Biochemist: The target is a GNAT family acetyltransferase from Bifidobacterium: MDAITPQFALKLTDAHARDSDQVVLVALDDDHVIGFAELLRTPRPPIDRPEAAELASLYVLADRRRQGVGRMLVEAGKRAVGNDRLALWVAGFNDNAQGFYRHIGFHETGLTQTEDMGLELEMTNY

The starting binder is a nanobody, numbered sequentially along its chain: QVQLQESGGGLVQAGGSLRLSCAASGTLFEFYIMGWYRQAPGKQREWVAGILPGGTTVYADFVKGRFTISRDNAKNTVFLQMNSLKPEDTAVYYCNRRPPNSGRAFEPWGKGTQVTVSS

The two are predicted to dock like this:
Amino acid sequence: MDAITPQFALKLTDAHARDSDQVVLVALDDDHVIGFAELLRTPRPPIDRPEAAELASLYVLADRRRQGVGRMLVEAGKRAVGNDRLALWVAGFNDNAQGFYRHIGFHETGLTQTEDMGLELEMTNY
Amino acid sequence: QVQLQESGGGLVQAGGSLRLSCAASGTLFEFYIMGWYRQAPGKQREWVAGILPGGTTVYADFVKGRFTISRDNAKNTVFLQMNSLKPEDTAVYYCNRRPPNSGRAFEPWGKGTQVTVSS
Repeated sequence: MDAITPQFALKLTDAHARDSDQVVLVALDDDHVIGFAELLRTPRPPIDRPEAAELASLYVLADRRRQGVGRMLVEAGKRAVGNDRLALWVAGFNDNAQGFYRHIGFHETGLTQTEDMGLELEMTNY
Repeated sequence: QVQLQESGGGLVQAGGSLRLSCAASGTLFEFYIMGWYRQAPGKQREWVAGILPGGTTVYADFVKGRFTISRDNAKNTVFLQMNSLKPEDTAVYYCNRRPPNSGRAFEPWGKGTQVTVSS
């Protein structure tokens, strides 16, 4: 029976968070960044959800996925912005990301938009 | 806030080539999607090409193999090699970055770099 111990550290970075709603976290394995998250305390339009924060970025290196890095970045992000309610956009073609978000409690809200790389879906975890 | 600076534009004859560069300030450059956009007078800005964090490239249909986007993560720089230029490629070219799961460009646009293709 194995206890799961993270093999990476999470670090809040101030590089982009000056006088803004922005919070940035990185996941480090030794000194290597293996993932990051960017959250905004107030979502940007067209997300119209003043009760939520926005998960604006989440990326984990391809060879480090499925190791809990993404989930831990999201959970640390909630604590850093002081809000458990999140809204986000995810690409309509990205089934893996959508599946990951559903697994950790997100669902589609029905709002969509089309940007330069195609259809995007709004999701929330509340 | 990331600042973006485009360069490499100029006047060139049809059929010619130009290489555009875009320097980005800040950290975590390698984790963002980088893109090139262009705006001709009286037209809306349009997407030209994108390059994902892992190096995968995507192009607008009008490029038709004439342009190549690339990036140098050590230098926080993205490039657009433009070959076989046509007069309709005349525009101000801009770069920008976008988060992997955001539908909007978040950074202020730079000044851009003018590309003028003469017949």

Where does it sit?

Structural biologist: CDR1 covers a hydrophobic patch around target Phe36 and Tyr59, while CDR3 reaches target Ser57, Arg44, Asp116 and Glu120. All structures and outcomes here are computed, not measured, with each effect judged by comparing predicted interfaces.

Biochemist: What happens with binder phenylalanine 31 to valine and arginine 104 to methionine?

Structural biologist: The modelled interface deteriorates sharply, with no reliable pose. Originally, Phe31 rests on the hydrophobic patch and Arg104 hydrogen-bonds to target Pro45's backbone; either loss could matter.

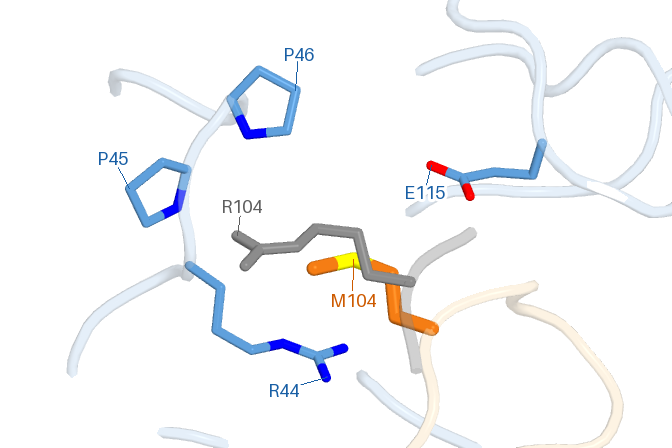
Arginine 104 to methionine, with the old side chain gray, the new orange, and target Arg44, Pro45 and Glu115 blue. Only one of the repeated predictions is pictured each time, with dashes for its possible hydrogen bonds; the discussion ignores those that don't recur across predictions.

Biochemist: And tyrosine 32 to glutamine, proline 99 to arginine and glycine 103 to alanine?

Structural biologist: Predicted affinity is lower. The original residues meet target Phe36 and Glu38, Ser57, and Glu120, respectively, but the variant's placement is too uncertain to show what fails.

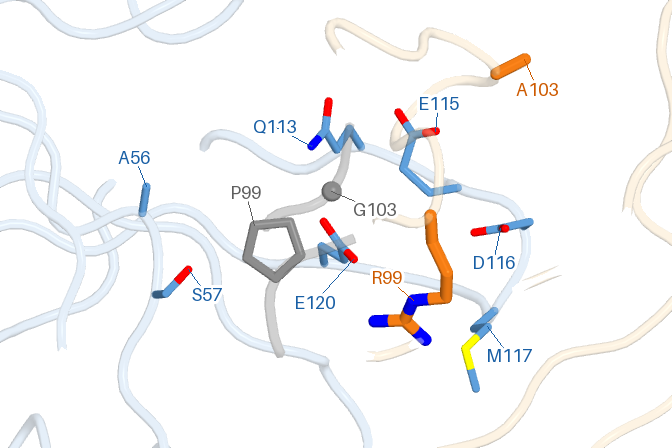
Proline 99 to arginine and glycine 103 to alanine, overlaid on the earlier pose near target Ser57 and Glu120.

Biochemist: Phenylalanine 31 to histidine, proline 53 to serine and phenylalanine 106 to tyrosine?

Structural biologist: The calculation strongly disfavors them and finds no dependable pose. Binder Phe31 and Pro53 both touch target Tyr59, where polar replacements may fit poorly; Phe106 lies against target Arg44.

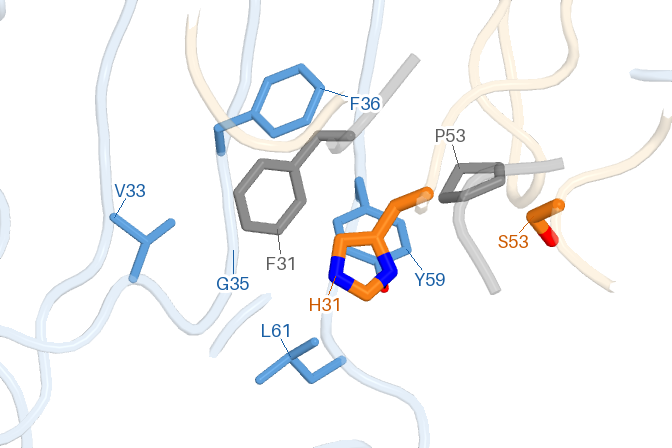
Phenylalanine 31 to histidine and proline 53 to serine, near target Phe36 and Tyr59.

Biochemist: Asparagine 101 to tryptophan with phenylalanine 106 to tryptophan?

Structural biologist: The modelled interface deteriorates. Binder Asn101 hydrogen-bonds to target Tyr101 and the backbone of Leu55 and Leu58. A bulky indole probably cannot replace that amide, though the new geometry is unresolved.

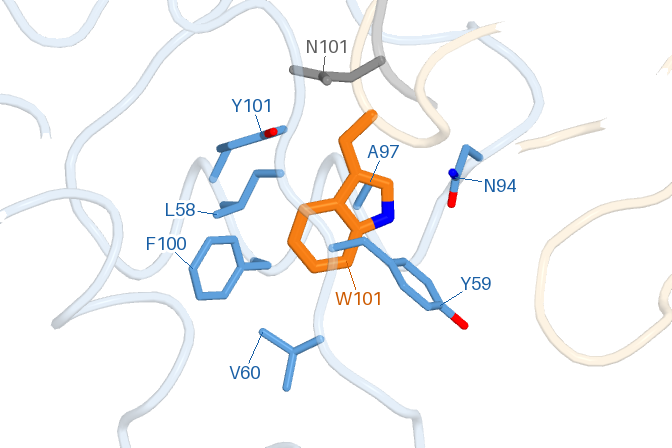
Asparagine 101 to tryptophan, near target Leu58 and Tyr101.

Biochemist: What about phenylalanine 31 to isoleucine and glycine 103 to arginine?

Structural biologist: Predicted affinity is much lower, and placement is uncertain. Isoleucine lacks the flat ring covering the patch, and arginine might crowd the spot where Gly103's backbone bonds to target Glu120.

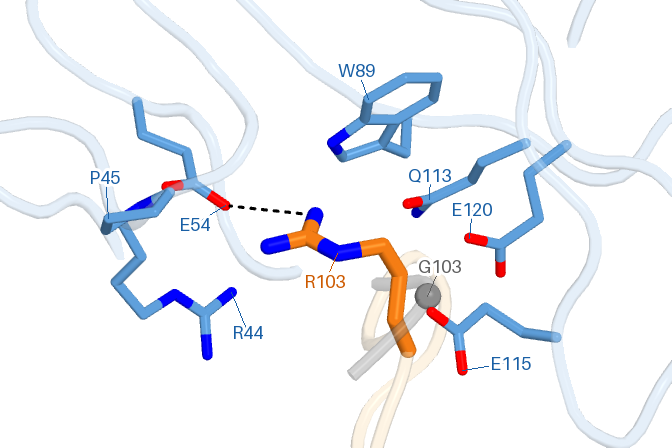
Glycine 103 to arginine, near target Trp89 and Glu120.

Biochemist: Tyrosine 32 to lysine and arginine 97 to lysine?

Structural biologist: That pair is heavily disfavored, without a trustworthy pose. Arg97 only grazes target His16, so losing Tyr32's contacts with target Phe36 and Glu38 is a plausible, unproven cause.

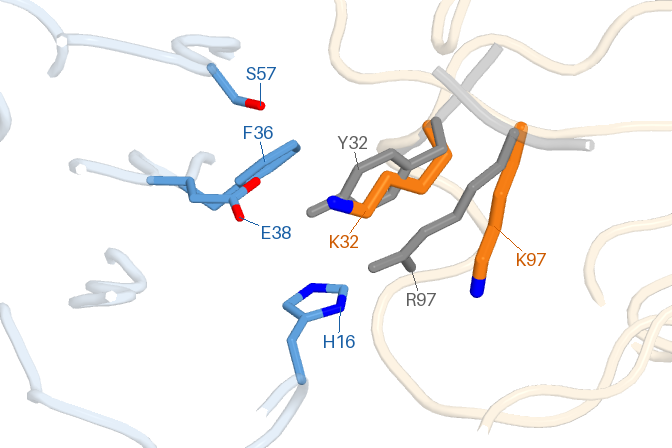
Tyrosine 32 to lysine and arginine 97 to lysine, near target His16, Phe36 and Glu38.

Biochemist: Arginine 98 to lysine and serine 102 to lysine?

Structural biologist: The modelled interface improves, making this the incumbent, the design later variants build on and are compared with. Lys98 keeps the salt bridge to target Asp116 and adds packing there. Lys102 lies against target Trp89, which serine hardly reaches. Either could be responsible.

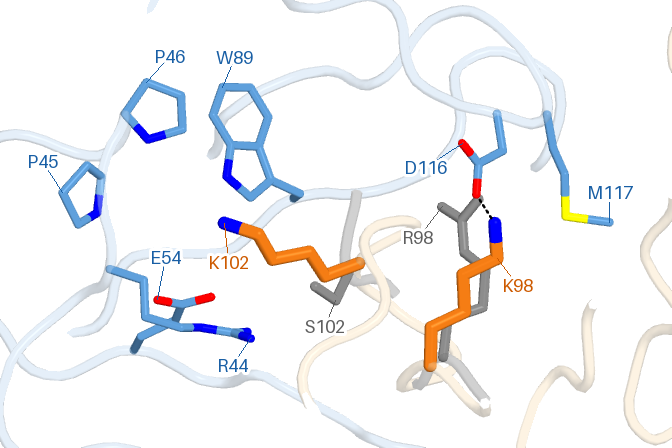
Arginine 98 to lysine and serine 102 to lysine, near target Trp89 and Asp116.

Biochemist: Leucine 52 to proline with proline 53 to leucine?

Structural biologist: Predicted affinity is far lower. Leu52 and Pro53 contact target Met117 and Tyr59, respectively. Moving the proline may distort CDR2, but no reliable pose confirms that.

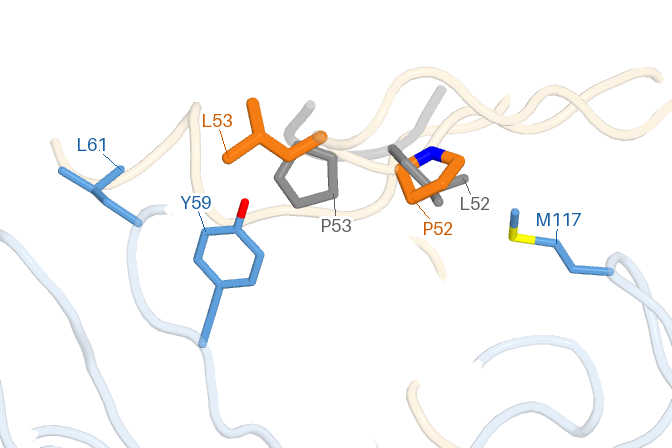
Leucine 52 to proline and proline 53 to leucine, near target Tyr59 and Met117.

Biochemist: How about proline 99 to tryptophan and proline 100 to alanine?

Structural biologist: The calculation favors this variant, and both substitutions carry forward. Trp99 keeps proline's contact with target Ala56 and trades Ser57 for Arg44, whose charge can suit an aromatic ring. Ala100 gives up packing on target Phe36, Ser57 and Tyr59. The pose also shifts, extending binder Phe31's contacts but breaking Tyr32's bond to target Glu38, so credit is hard to assign.

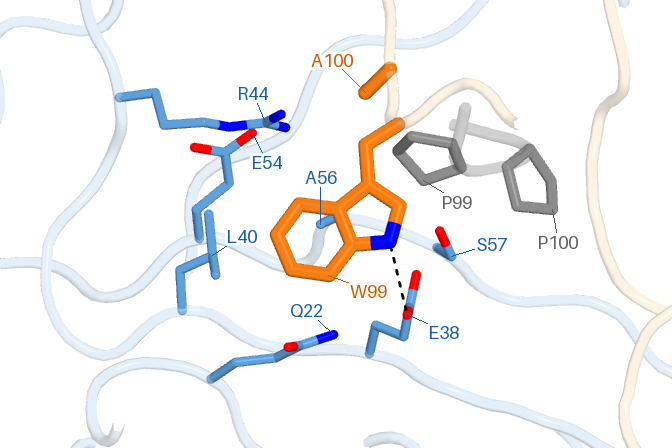
Proline 99 to tryptophan and proline 100 to alanine, near target Arg44 and Ala56.

Biochemist: Lysine 102 to serine, phenylalanine 106 to tyrosine and glutamate 107 to glycine?

Structural biologist: Predicted affinity is much higher, giving a new incumbent. Lys102 by now leans on target Arg44; the restored serine instead touches target Trp89 and hydrogen-bonds to Glu120. Tyr106 retains the contacts with target Arg18 and adds a hydrogen bond to Gln22. Position 107 only brushes target Arg18 either way. Both new hydroxyls plausibly help, though neither is tested alone.

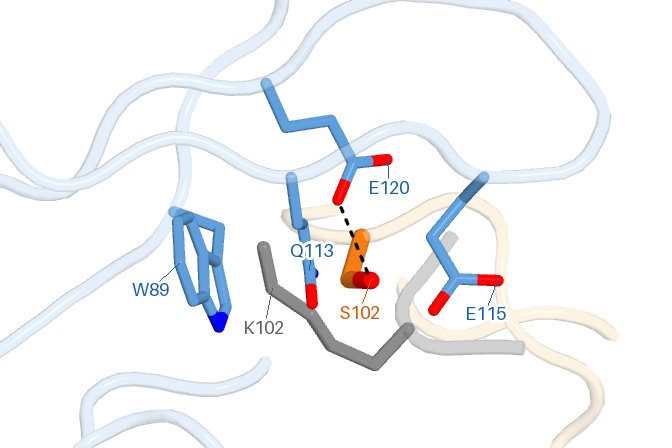
Lysine 102 to serine near target Trp89 and Glu120, with the old binder overlaid on the new pose.

Biochemist: Tryptophan 99 to glutamine and serine 102 to valine?

Structural biologist: The modelled interface deteriorates greatly. Gln99 hydrogen-bonds to target Arg44 but loses the ring's packing against Gln22 and Glu38. Val102 still touches target Glu120, yet has no hydroxyl to bond with it.

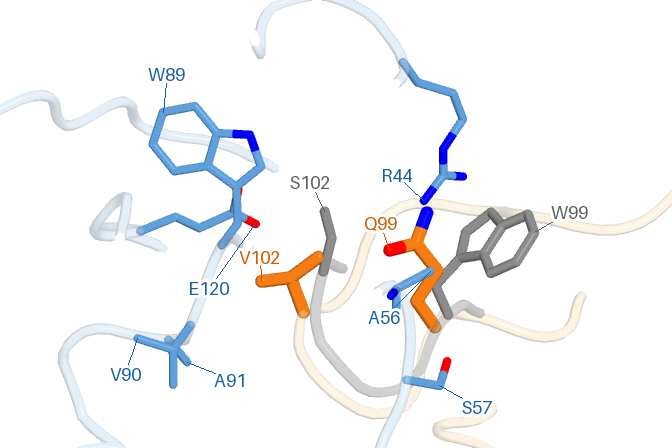
Tryptophan 99 to glutamine and serine 102 to valine, near target Arg44, Trp89 and Glu120.

Biochemist: Lysine 98 to arginine and tryptophan 99 to alanine?

Structural biologist: The calculation strongly disfavors this. Arg98 preserves the bridge to target Asp116, whereas Ala99 keeps only target Ala56, which suggests the missing ring is the cost. Binder Arg97 also loses a salt bridge to target Glu38.

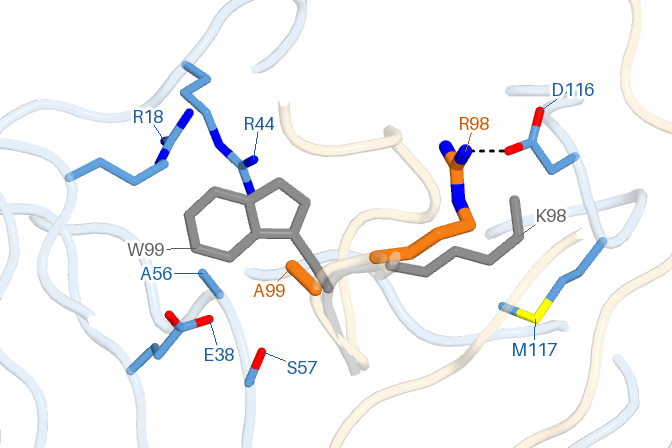
Lysine 98 to arginine and tryptophan 99 to alanine, near target Ala56 and Asp116.

Biochemist: Phenylalanine 31 to methionine, glycine 54 to histidine and arginine 97 to aspartate?

Structural biologist: Predicted affinity is far lower, with no convincing placement. Asp97 could repel target Glu38, arginine's partner. The patch also loses Phe31's ring, and histidine adds bulk where Gly54 skims target Tyr59.

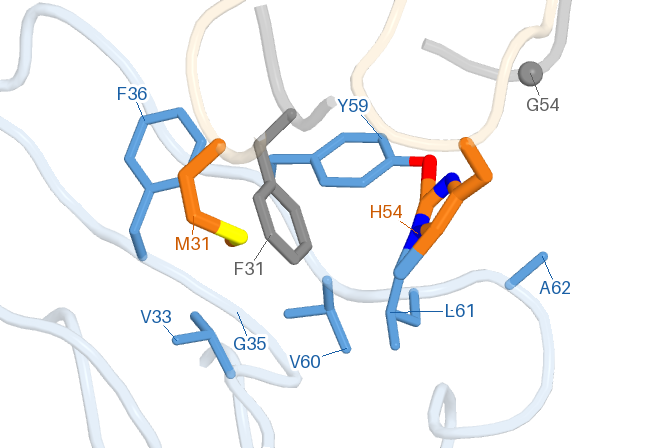
Phenylalanine 31 to methionine and glycine 54 to histidine, near target Phe36 and Tyr59.

Biochemist: Alanine 100 to methionine and glycine 103 to asparagine?

Structural biologist: The modelled interface is essentially unchanged in quality, so the incumbent stays. Both positions keep their backbone bonds, to target Ser57 and Glu120. Met100 adds packing on target Phe36 and Tyr59, and Asn103 on target Met117; the contacts don't explain why no gain follows.

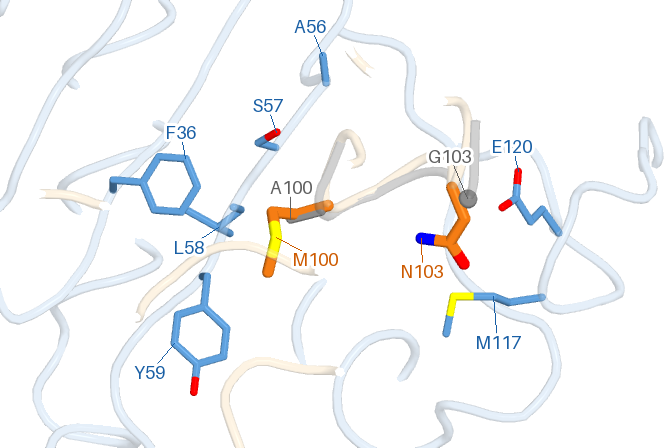
Alanine 100 to methionine and glycine 103 to asparagine, near target Phe36, Tyr59 and Met117.

Biochemist: Asparagine 101 to proline and tyrosine 106 to threonine?

Structural biologist: Together they are strongly disfavored. Pro101 touches target Trp89 and Val90 but cannot donate hydrogen bonds, and asparagine's bonds to target Ala56, Leu58, Trp89 and Tyr101 vanish. The shorter Thr106 loses hold of target Arg18 and Gln22.

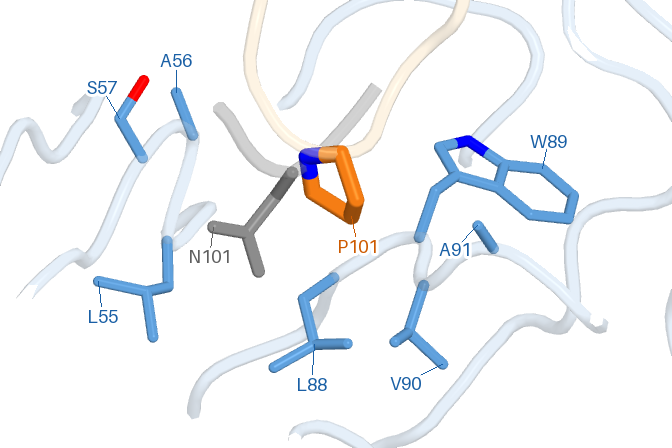
Asparagine 101 to proline, near target Ala56, Trp89 and Val90.

Biochemist: Tryptophan 99 to glycine and arginine 104 to glycine?

Structural biologist: The modelled interface deteriorates severely. Gly99 scarcely reaches the target. Gly104 makes a backbone bond to target Arg44 and removes a like-charge pairing with it, but forfeits the salt bridge to target Glu115 and the bond to Pro45. Two glycines may also loosen the loop.

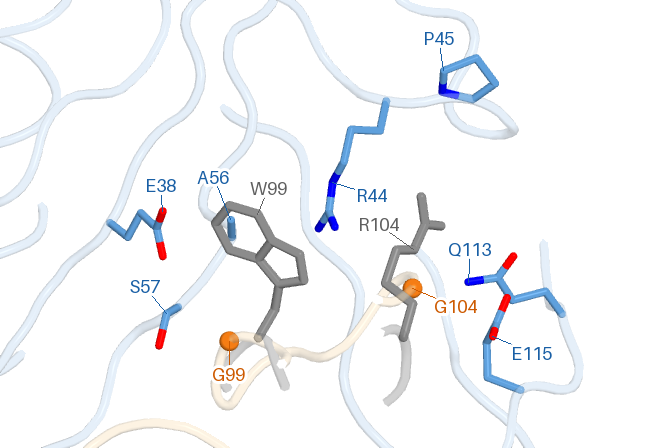
Tryptophan 99 to glycine and arginine 104 to glycine, near target Arg44 and Glu115.

Biochemist: Phenylalanine 31 to alanine and tyrosine 106 to valine?

Structural biologist: Predicted affinity is lower. Ala31 still meets target Phe36 and Tyr59 but loses Val33, Ile34 and Leu61, while Val106 makes no lasting contact. Both seem too short to fill their sites.

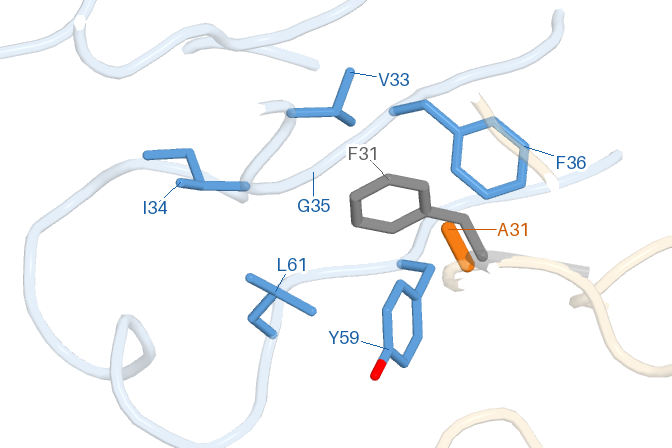
Phenylalanine 31 to alanine, near target Val33, Phe36, Tyr59 and Leu61.

Biochemist: Which design comes out best overall?

Structural biologist: The one carrying arginine 98 to lysine, proline 99 to tryptophan, proline 100 to alanine, phenylalanine 106 to tyrosine and glutamate 107 to glycine. Its interface is confidently modelled, and its predicted affinity is far higher than at the start: QVQLQESGGGLVQAGGSLRLSCAASGTLFEFYIMGWYRQAPGKQREWVAGILPGGTTVYADFVKGRFTISRDNAKNTVFLQMNSLKPEDTAVYYCNRKWANSGRAYGPWGKGTQVTVSS

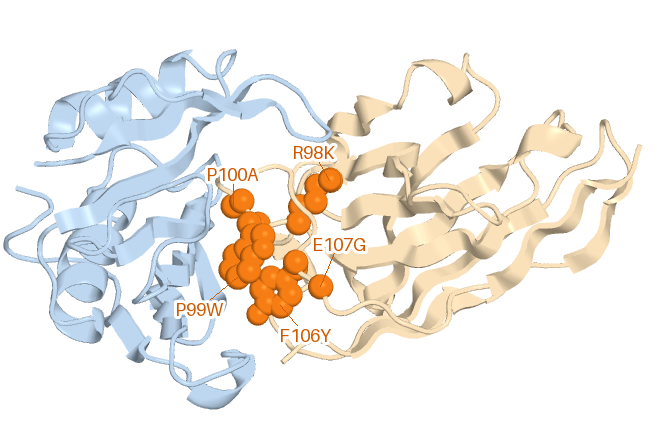
The final complex, with the target pale blue, the binder pale orange and side chains that differ from the start as orange spheres.

Biochemist: So what does this target want from a binder?

Structural biologist: Since substitutions always come in groups, individual preferences are inferences. The predictions favor aromatic rings at three binder positions: Phe31 on the hydrophobic patch, Trp99 against target Glu38 and Arg44, and Tyr106 beside target Arg18 and Gln22. They favor compact hydrogen-bonding residues within CDR3, with Asn101 engaging the target's backbone and Ser102 reaching target Glu120. Positive side chains at binder 97, 98 and 104 pair with target Glu38, Asp116 and Glu115, respectively.

Binder positions 100 and 103 accept methionine and asparagine together, without benefit. The calculation disfavors variants that remove those rings, replace Asn101 with tryptophan or proline, reverse the charge at 97 or move the CDR2 proline.